# Changes to a nanobody against a RelE/ParE family toxin

The target was a bacterial type II toxin-antitoxin system RelE/ParE family toxin.

Target sequence: MSLPVRTTRESDEQIRQIDDWWRTNRPTAPDLFLHELTTAFEIIGDAPYIGRAYRRSPIPATRRFLLAACRYHVYYVPQTSDVIVLAVWHARRGAGPPLRVS

Starting nanobody (both chains numbered sequentially): QVQLVESGGGLVQAGGSLRLSCAASGSISSINRMGWYRQAPGKERELVAAISIGLGVAYYADSVKGRFTISRDNAKNTVYLQMNSLKPEDTAVYYCAAKLYGESGKYWGQGTQVTVSS

In silico complex, binder last:
Amino acid sequence: MSLPVRTTRESDEQIRQIDDWWRTNRPTAPDLFLHELTTAFEIIGDAPYIGRAYRRSPIPATRRFLLAACRYHVYYVPQTSDVIVLAVWHARRGAGPPLRVS
Amino acid sequence: QVQLVESGGGLVQAGGSLRLSCAASGSISSINRMGWYRQAPGKERELVAAISIGLGVAYYADSVKGRFTISRDNAKNTVYLQMNSLKPEDTAVYYCAAKLYGESGKYWGQGTQVTVSS
């Protein structure tokens, strides 16, 4: 059974900004980010614990899923009836996205 | 419209290997990704492995990582699931699935039985 995947105001804005960037700056592959993101949301809904635990988060049970082609991470929390996407952030060492409970 | 035909299932002893194949036909240019799901008796169908057609990125359930490998032959529009180190808990009907661009649902094959005896 697949869980619905929801975004926050913050993650939705991040997604829009990244998608705009890809469409503008990668004209030979303008849909790459959104395509890989959409695939990732479907996979996460089918298998909510597929991402790796992300212990730096102030939000318990945060997981991180790599978008290997475009090199972003999806940060999310599986819940009883859905999955909440907290952030979409470029993969890099050290600091991650500014995650908050509210 | 897409048709999916699985093959390669069967009976195998624990520790053994099987290779499943799924051949796609029809409107195959619209396929976004293909994958394998399995359903054991009395359980829900679960994702095993998937591969993005355009990017070739593979995804695996934790229960099969390191044992199963999904791959694709672009020329034949076929995906494979190489299953190594099989366990009795891998016993299930395995279904090939395809997700098309712009569609919300998946297309499914008829399934192929995999039985792992102890």

All structures and effects on binding were computed, and none has been tested by experiment.

## 1. Arg33→Ala

With Arg33→Ala in CDR1, predicted binding was far weaker than for the starting design, which remained the reference. Arg33 had packed against the target's Glu42 and formed a salt bridge with it, whereas the alanine variant could not be placed reliably on the target. Alanine removed both charge and bulk, so this variant alone could not show which mattered.

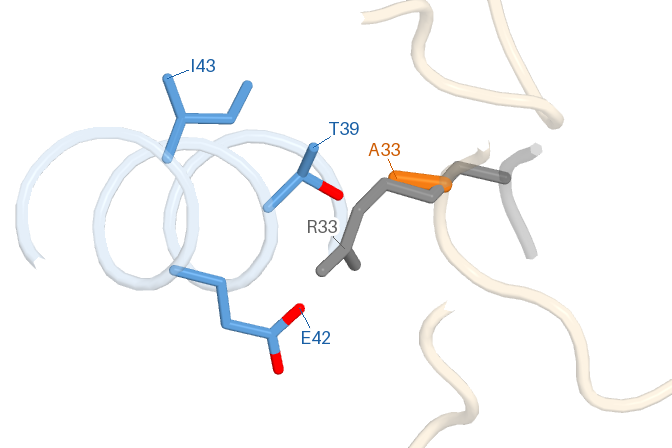
Arg33→Ala beside target Thr39, Glu42 and Ile43, with the old side chain in gray, the new one in orange and target residues in blue. Dashes in these pictures mark polar contacts in a single prediction; the text counts only contacts that most of the models share.

## 2. Arg33→Ile

The nanobody with Arg33→Ile was a stronger predicted hit and became the reference. Isoleucine gave up the salt bridge but packed against target Thr39 and Glu42, while the binder's Tyr101 gained a hydrogen bond to target His35. Set beside the alanine result, this suggested that position 33 needed nonpolar bulk against the target helix more than a positive charge.

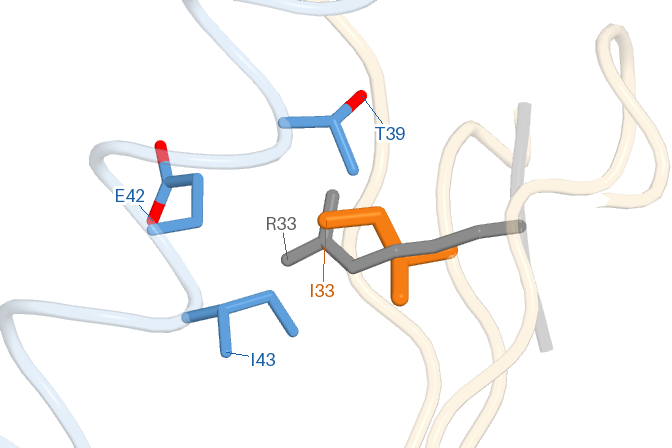
Arg33→Ile with target Thr39, Glu42 and Ile43.

## 3. Tyr101→Thr

Predicted binding after Tyr101→Thr in CDR3 was essentially unchanged, and the reference kept its tyrosine. Tyr101 had both hydrogen-bonded to and rested against target His35, while the shorter threonine made no persistent contact. Those interactions therefore appeared to contribute little.

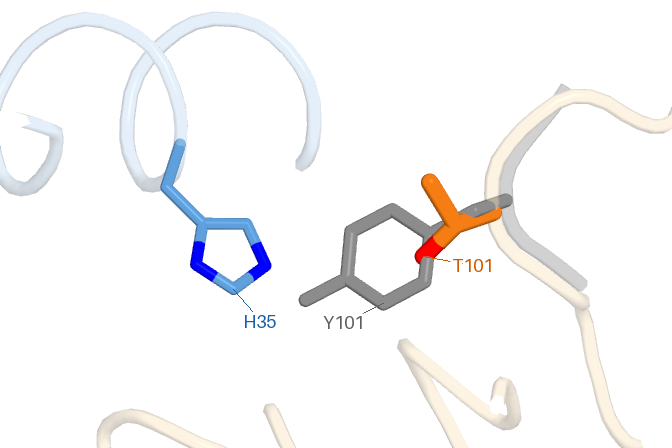
Tyr101→Thr near target His35.

## 4. Tyr59→Leu

With Tyr59→Leu in CDR2, modelled binding was much weaker than for the reference, and the change was dropped. Tyr59 had lain against the target's helical Thr39 and Ile43 and against Phe65 on a strand. With leucine, no dependable binding pose emerged. A broad aromatic ring probably spanned this largely nonpolar patch in a way that a shorter, branched side chain could not.

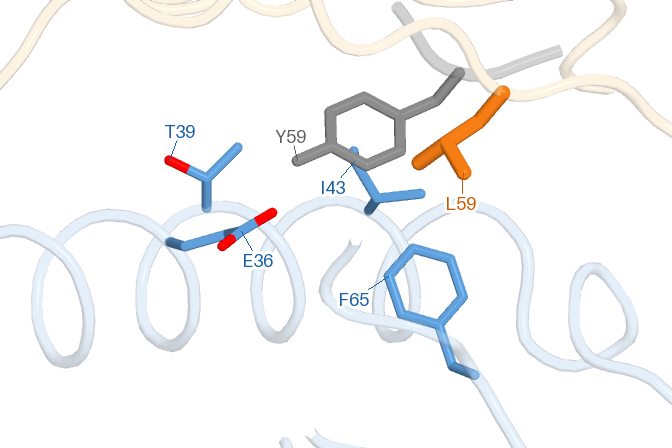
Tyr59→Leu with target Glu36, Thr39, Ile43 and Phe65.

## 5. Asn32→Met

The variant carrying Asn32→Met in CDR1 was predicted to be a stronger hit and replaced the reference. Asn32 had formed a hydrogen bond with target His35, whereas methionine packed against target Thr38 and Thr39. Its flexible, nonpolar side chain may have gained more by covering the threonines than was lost with the hydrogen bond, for which water also competes.

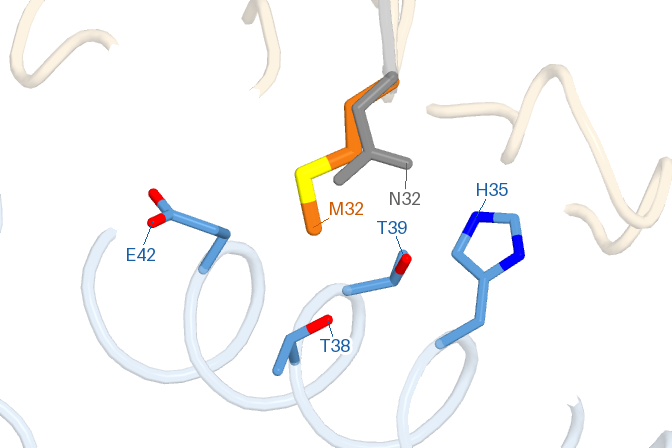
Asn32→Met with target His35, Thr38, Thr39 and Glu42.

## 6. Leu55→Trp and Val57→Ala

Computed binding after the CDR2 changes Leu55→Trp and Val57→Ala was reduced, and neither was kept. Leu55 had nestled against target Leu32, His35 and Glu36, but tryptophan retained only Leu32. Val57 had grazed target Glu36, and alanine grazed both Glu36 and Ala68. The binder's Tyr59 also lost its packing on target Thr39. A poor fit of the large indole ring was plausible, although the two changes were not separated.

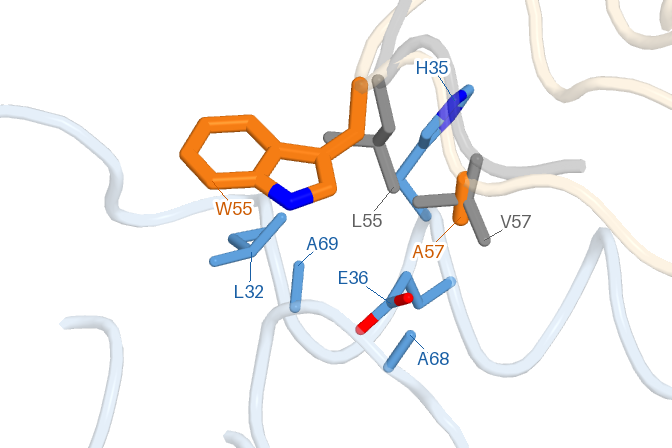
Leu55→Trp and Val57→Ala with target Leu32, His35, Glu36, Ala68 and Ala69.

## 7. Met32→Asn and Ile33→Glu

With Met32→Asn and Ile33→Glu together, predicted binding was far weaker than for the reference, which was retained. Met32 had covered target Thr38 and Thr39, and Ile33 had contacted Thr39, Glu42 and Ile43. The variant had no credible placement on the target. Because variant 2 had tolerated Asn32 and differed from this one only at position 33, glutamate was the likely main cause, perhaps through repulsion from target Glu42.

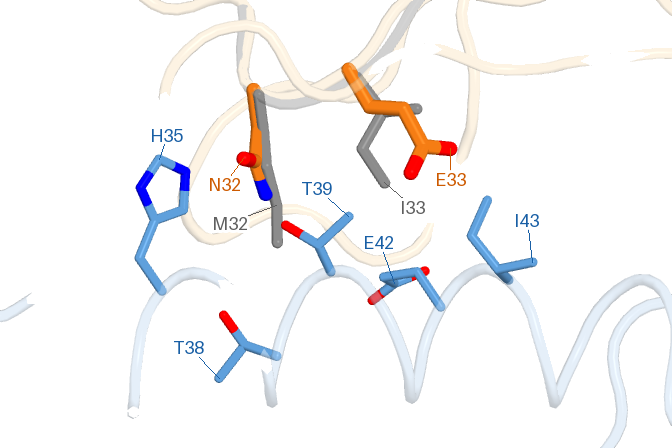
Met32→Asn and Ile33→Glu, overlaid on the earlier design's pose, with target His35, Thr38, Thr39, Glu42 and Ile43.

## 8. Ser52→Asp

The nanobody with Ser52→Asp in CDR2 was a stronger hit in the predictions and became the reference. Serine had only brushed target His35 and Thr39, whereas aspartate packed against both and formed a hydrogen bond with each. The carboxylate apparently had the reach and geometry to link these polar side chains, which lie one helical turn apart.

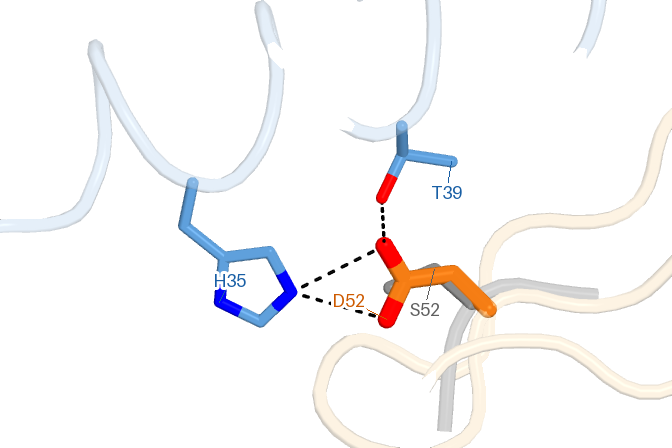
Ser52→Asp with target His35 and Thr39.

## 9. Ala50→Met

Predicted binding after Ala50→Met in CDR2 was sharply reduced, and alanine was retained. Ala50 had made only slight contact with target Ile43, while methionine packed against Ile43 and Asp46. However, the binder's Tyr59 lost its packing on target Thr39, and binder Lys65 came close to the similarly charged target Arg52. The added bulk may have shifted the nanobody out of its favored position.

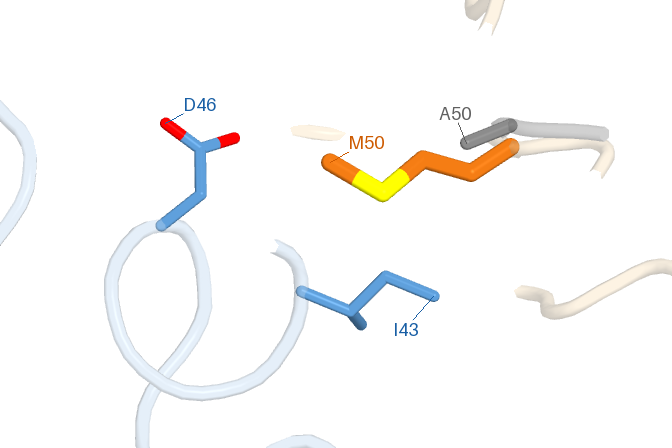
Ala50→Met with target Ile43 and Asp46.

## 10. Gly54→Arg and Val57→Thr

With Gly54→Arg and Val57→Thr in CDR2, modelled binding was stronger than for the reference, and both changes were carried forward. Gly54 had scarcely reached target His35. Arginine packed against it and formed a salt bridge with Asp31 in a target loop. Threonine lost valine's marginal contact with target Glu36, and the binder's Tyr101 packed on His35 again. The new charge pair offered the simplest explanation, but neither change was tried alone.

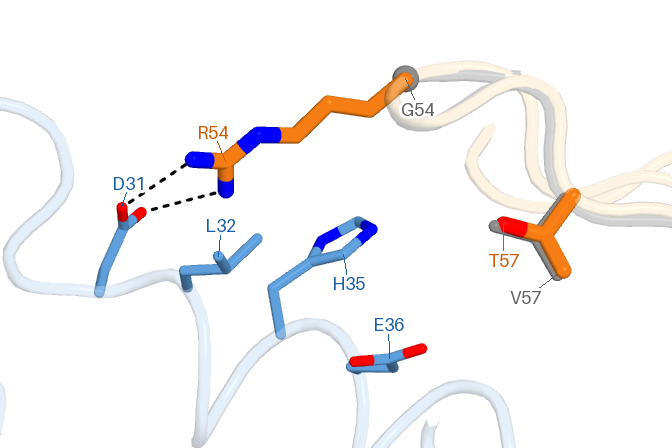
Gly54→Arg and Val57→Thr with target Asp31, Leu32, His35 and Glu36.

## 11. Lys106→Ser

The variant with Lys106→Ser in CDR3 was a comparable predicted hit, and the reference stood. Lys106 had formed a salt bridge with target Asp46, whereas serine made no lasting contact. The binder's Lys99 gained a salt bridge to Asp46, which may have compensated for the loss.

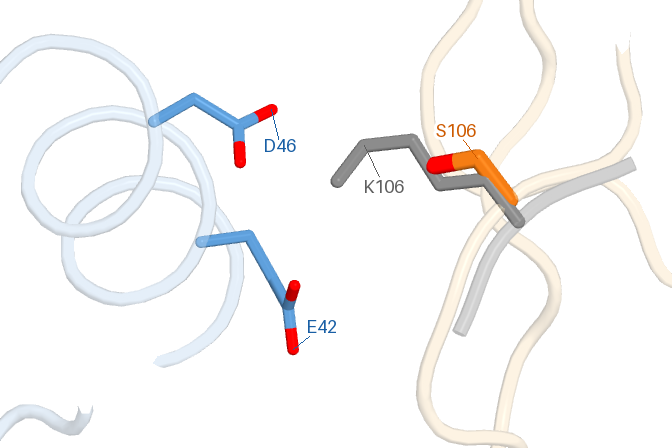
Lys106→Ser near target Glu42 and Asp46.

## 12. Ile33→Asn and Asp52→Ser

Computed binding after Ile33→Asn and Asp52→Ser was greatly reduced, and both were discarded. Isoleucine's packing on target Thr39 and Glu42 dwindled to a glancing contact between asparagine and Thr39. Serine lost aspartate's hydrogen bonds and packing with target His35 and Thr39, and only skimmed His35. Both positions had thus loosened their hold on the same helix, though their shares of the loss could not be assigned.

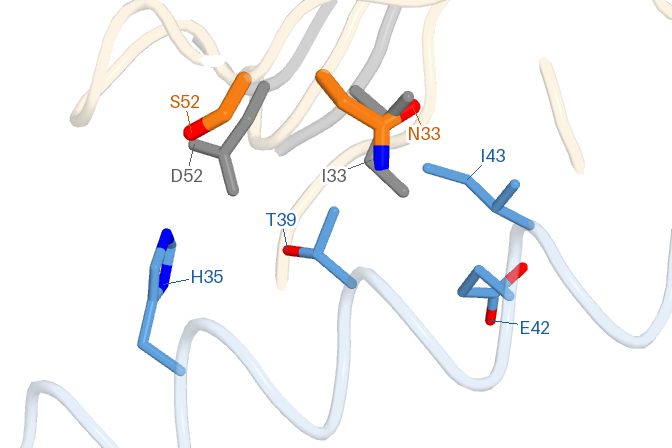
Ile33→Asn and Asp52→Ser with target His35, Thr39, Glu42 and Ile43.

## 13. Tyr101→Asn

With Tyr101→Asn, predicted binding was about the same as for the reference, and the change was not adopted. Tyrosine had rested against target His35, while asparagine formed no stable contact. As with threonine, the ring appeared dispensable, perhaps because the binder's Asp52, Arg54 and Leu55 already engaged that histidine.

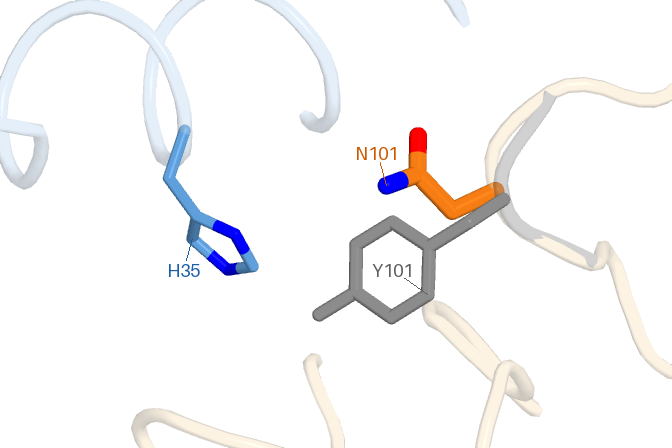
Tyr101→Asn near target His35.

## 14. Gly102→Asp

The nanobody with Gly102→Asp in CDR3 was predicted to be a comparable hit, so glycine was kept. Neither residue made sustained contact with the target. The added negative charge presumably lay too far from the interface to matter.

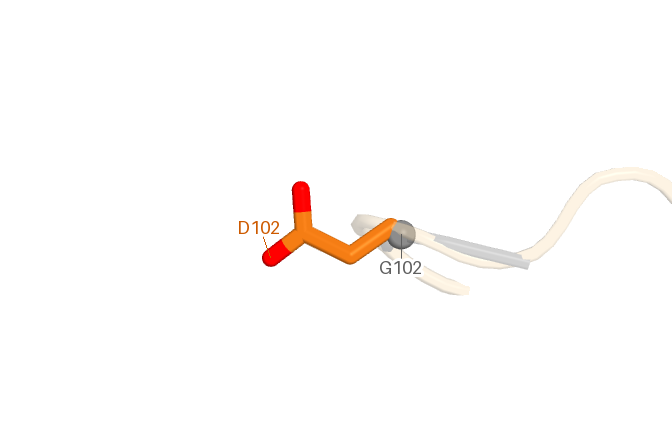
Gly102→Asp, with no target residue near enough to be drawn.

## 15. Ala50→Leu and Arg54→Asn

Modelled binding after Ala50→Leu and Arg54→Asn was greatly reduced, and the reference was retained. Leucine packed against target Ile43, which alanine had only grazed. Asparagine lost arginine's salt bridge to target Asp31 and kept just a faint contact with His35. The binder's Asp52 also stopped packing on target Thr39. As with Met50, a larger residue coincided with a lost Thr39 contact elsewhere, suggesting crowding, but the missing salt bridge could also have contributed.

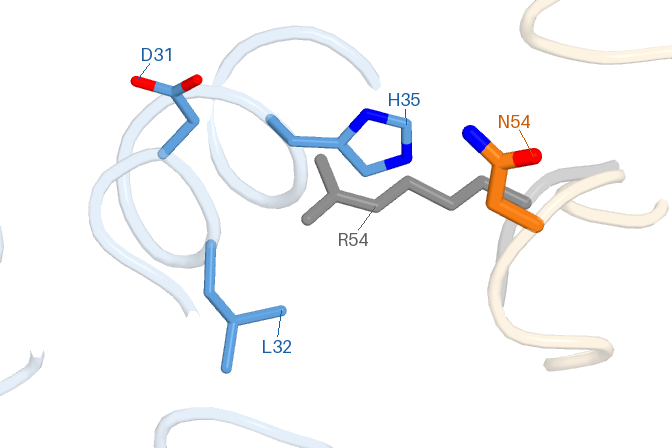
Arg54→Asn with target Asp31, Leu32 and His35.

## 16. Asp52→Leu

With Asp52→Leu, predicted binding was far weaker than for the reference, and aspartate was kept. Asp52 had packed against and hydrogen-bonded to target His35 and Thr39, but the leucine variant yielded no reliable pose. Leucine resembles aspartate in shape yet has no side-chain hydrogen-bond acceptors, so this site appeared to need polar complementarity rather than bulk alone.

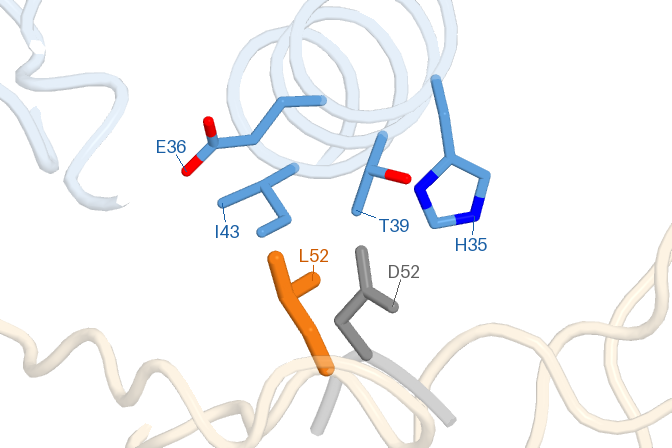
Asp52→Leu with target His35, Glu36, Thr39 and Ile43.

## 17. Asp52→Leu and Tyr101→Leu

The variant combining Asp52→Leu and Tyr101→Leu was a much weaker predicted hit, and neither change was kept. In the reference, Asp52 had bridged target His35 and Thr39, and Tyr101 had leaned on His35. The variant could not be positioned with confidence. Asp52→Leu alone had done the same, so it sufficed to explain the result, and Leu101 provided no rescue.

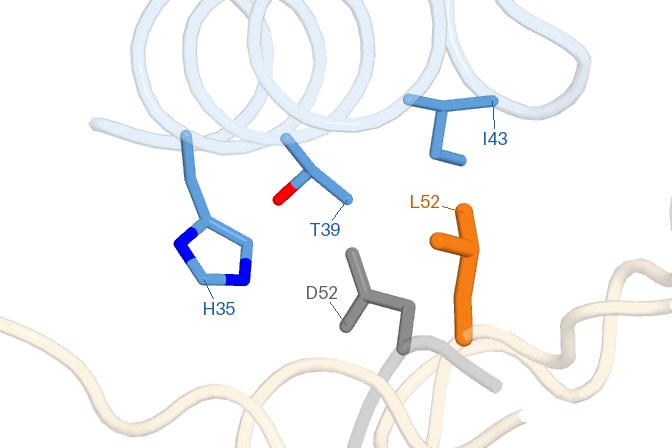
Asp52→Leu with target His35, Thr39 and Ile43.

## Final design

The best design was variant 10, carrying Asn32→Met, Arg33→Ile, Ser52→Asp, Gly54→Arg and Val57→Thr. Its predicted binding was far stronger than that of the starting nanobody, and its interface was modelled with confidence.

Final sequence: QVQLVESGGGLVQAGGSLRLSCAASGSISSIMIMGWYRQAPGKERELVAAIDIRLGTAYYADSVKGRFTISRDNAKNTVYLQMNSLKPEDTAVYYCAAKLYGESGKYWGQGTQVTVSS

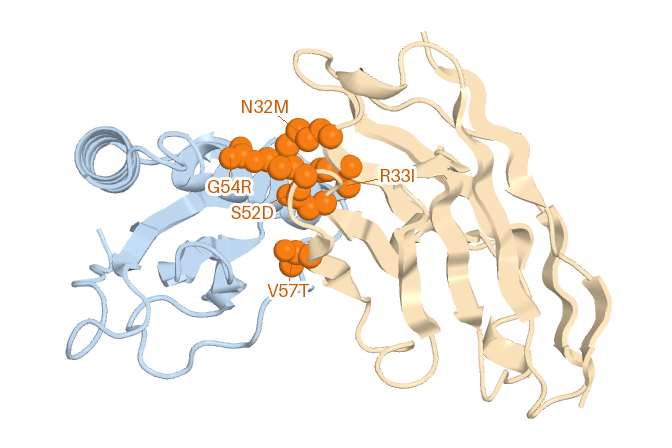
The final complex, with the target in pale blue, the binder in pale orange and side chains that differ from the start as orange spheres.

## What the predictions favored

The interface centered on the target's helical surface from Leu32 to Asp46, especially His35 and Thr39. The predictions favored nonpolar CDR1 side chains, with Met32 over target Thr38 and Thr39 and Ile33 against Thr39 and Glu42. In CDR2, they favored the hydrogen-bond acceptor Asp52 between target His35 and Thr39, and the aromatic Tyr59 across Thr39, Ile43 and Phe65. With less certainty, since they were changed only in pairs, they also favored a long, positive Arg54 near target Asp31 and the medium-sized Leu55 against Leu32, His35 and Glu36.

The binder's Lys99 and Lys106 paired with target Glu42 and Asp46, although Lys106 was replaceable, as were Tyr101 and Gly102. Framework Tyr37, Arg45 and Leu47 contacted target Asp46, Met1 and Ala47, respectively, but were never varied.

The predictions argued against alanine or an acidic residue at binder position 33, leucine at 52 or 59, and added bulk at 50. Asparagine at 33 and tryptophan at 55 were also disfavored, though only alongside other changes.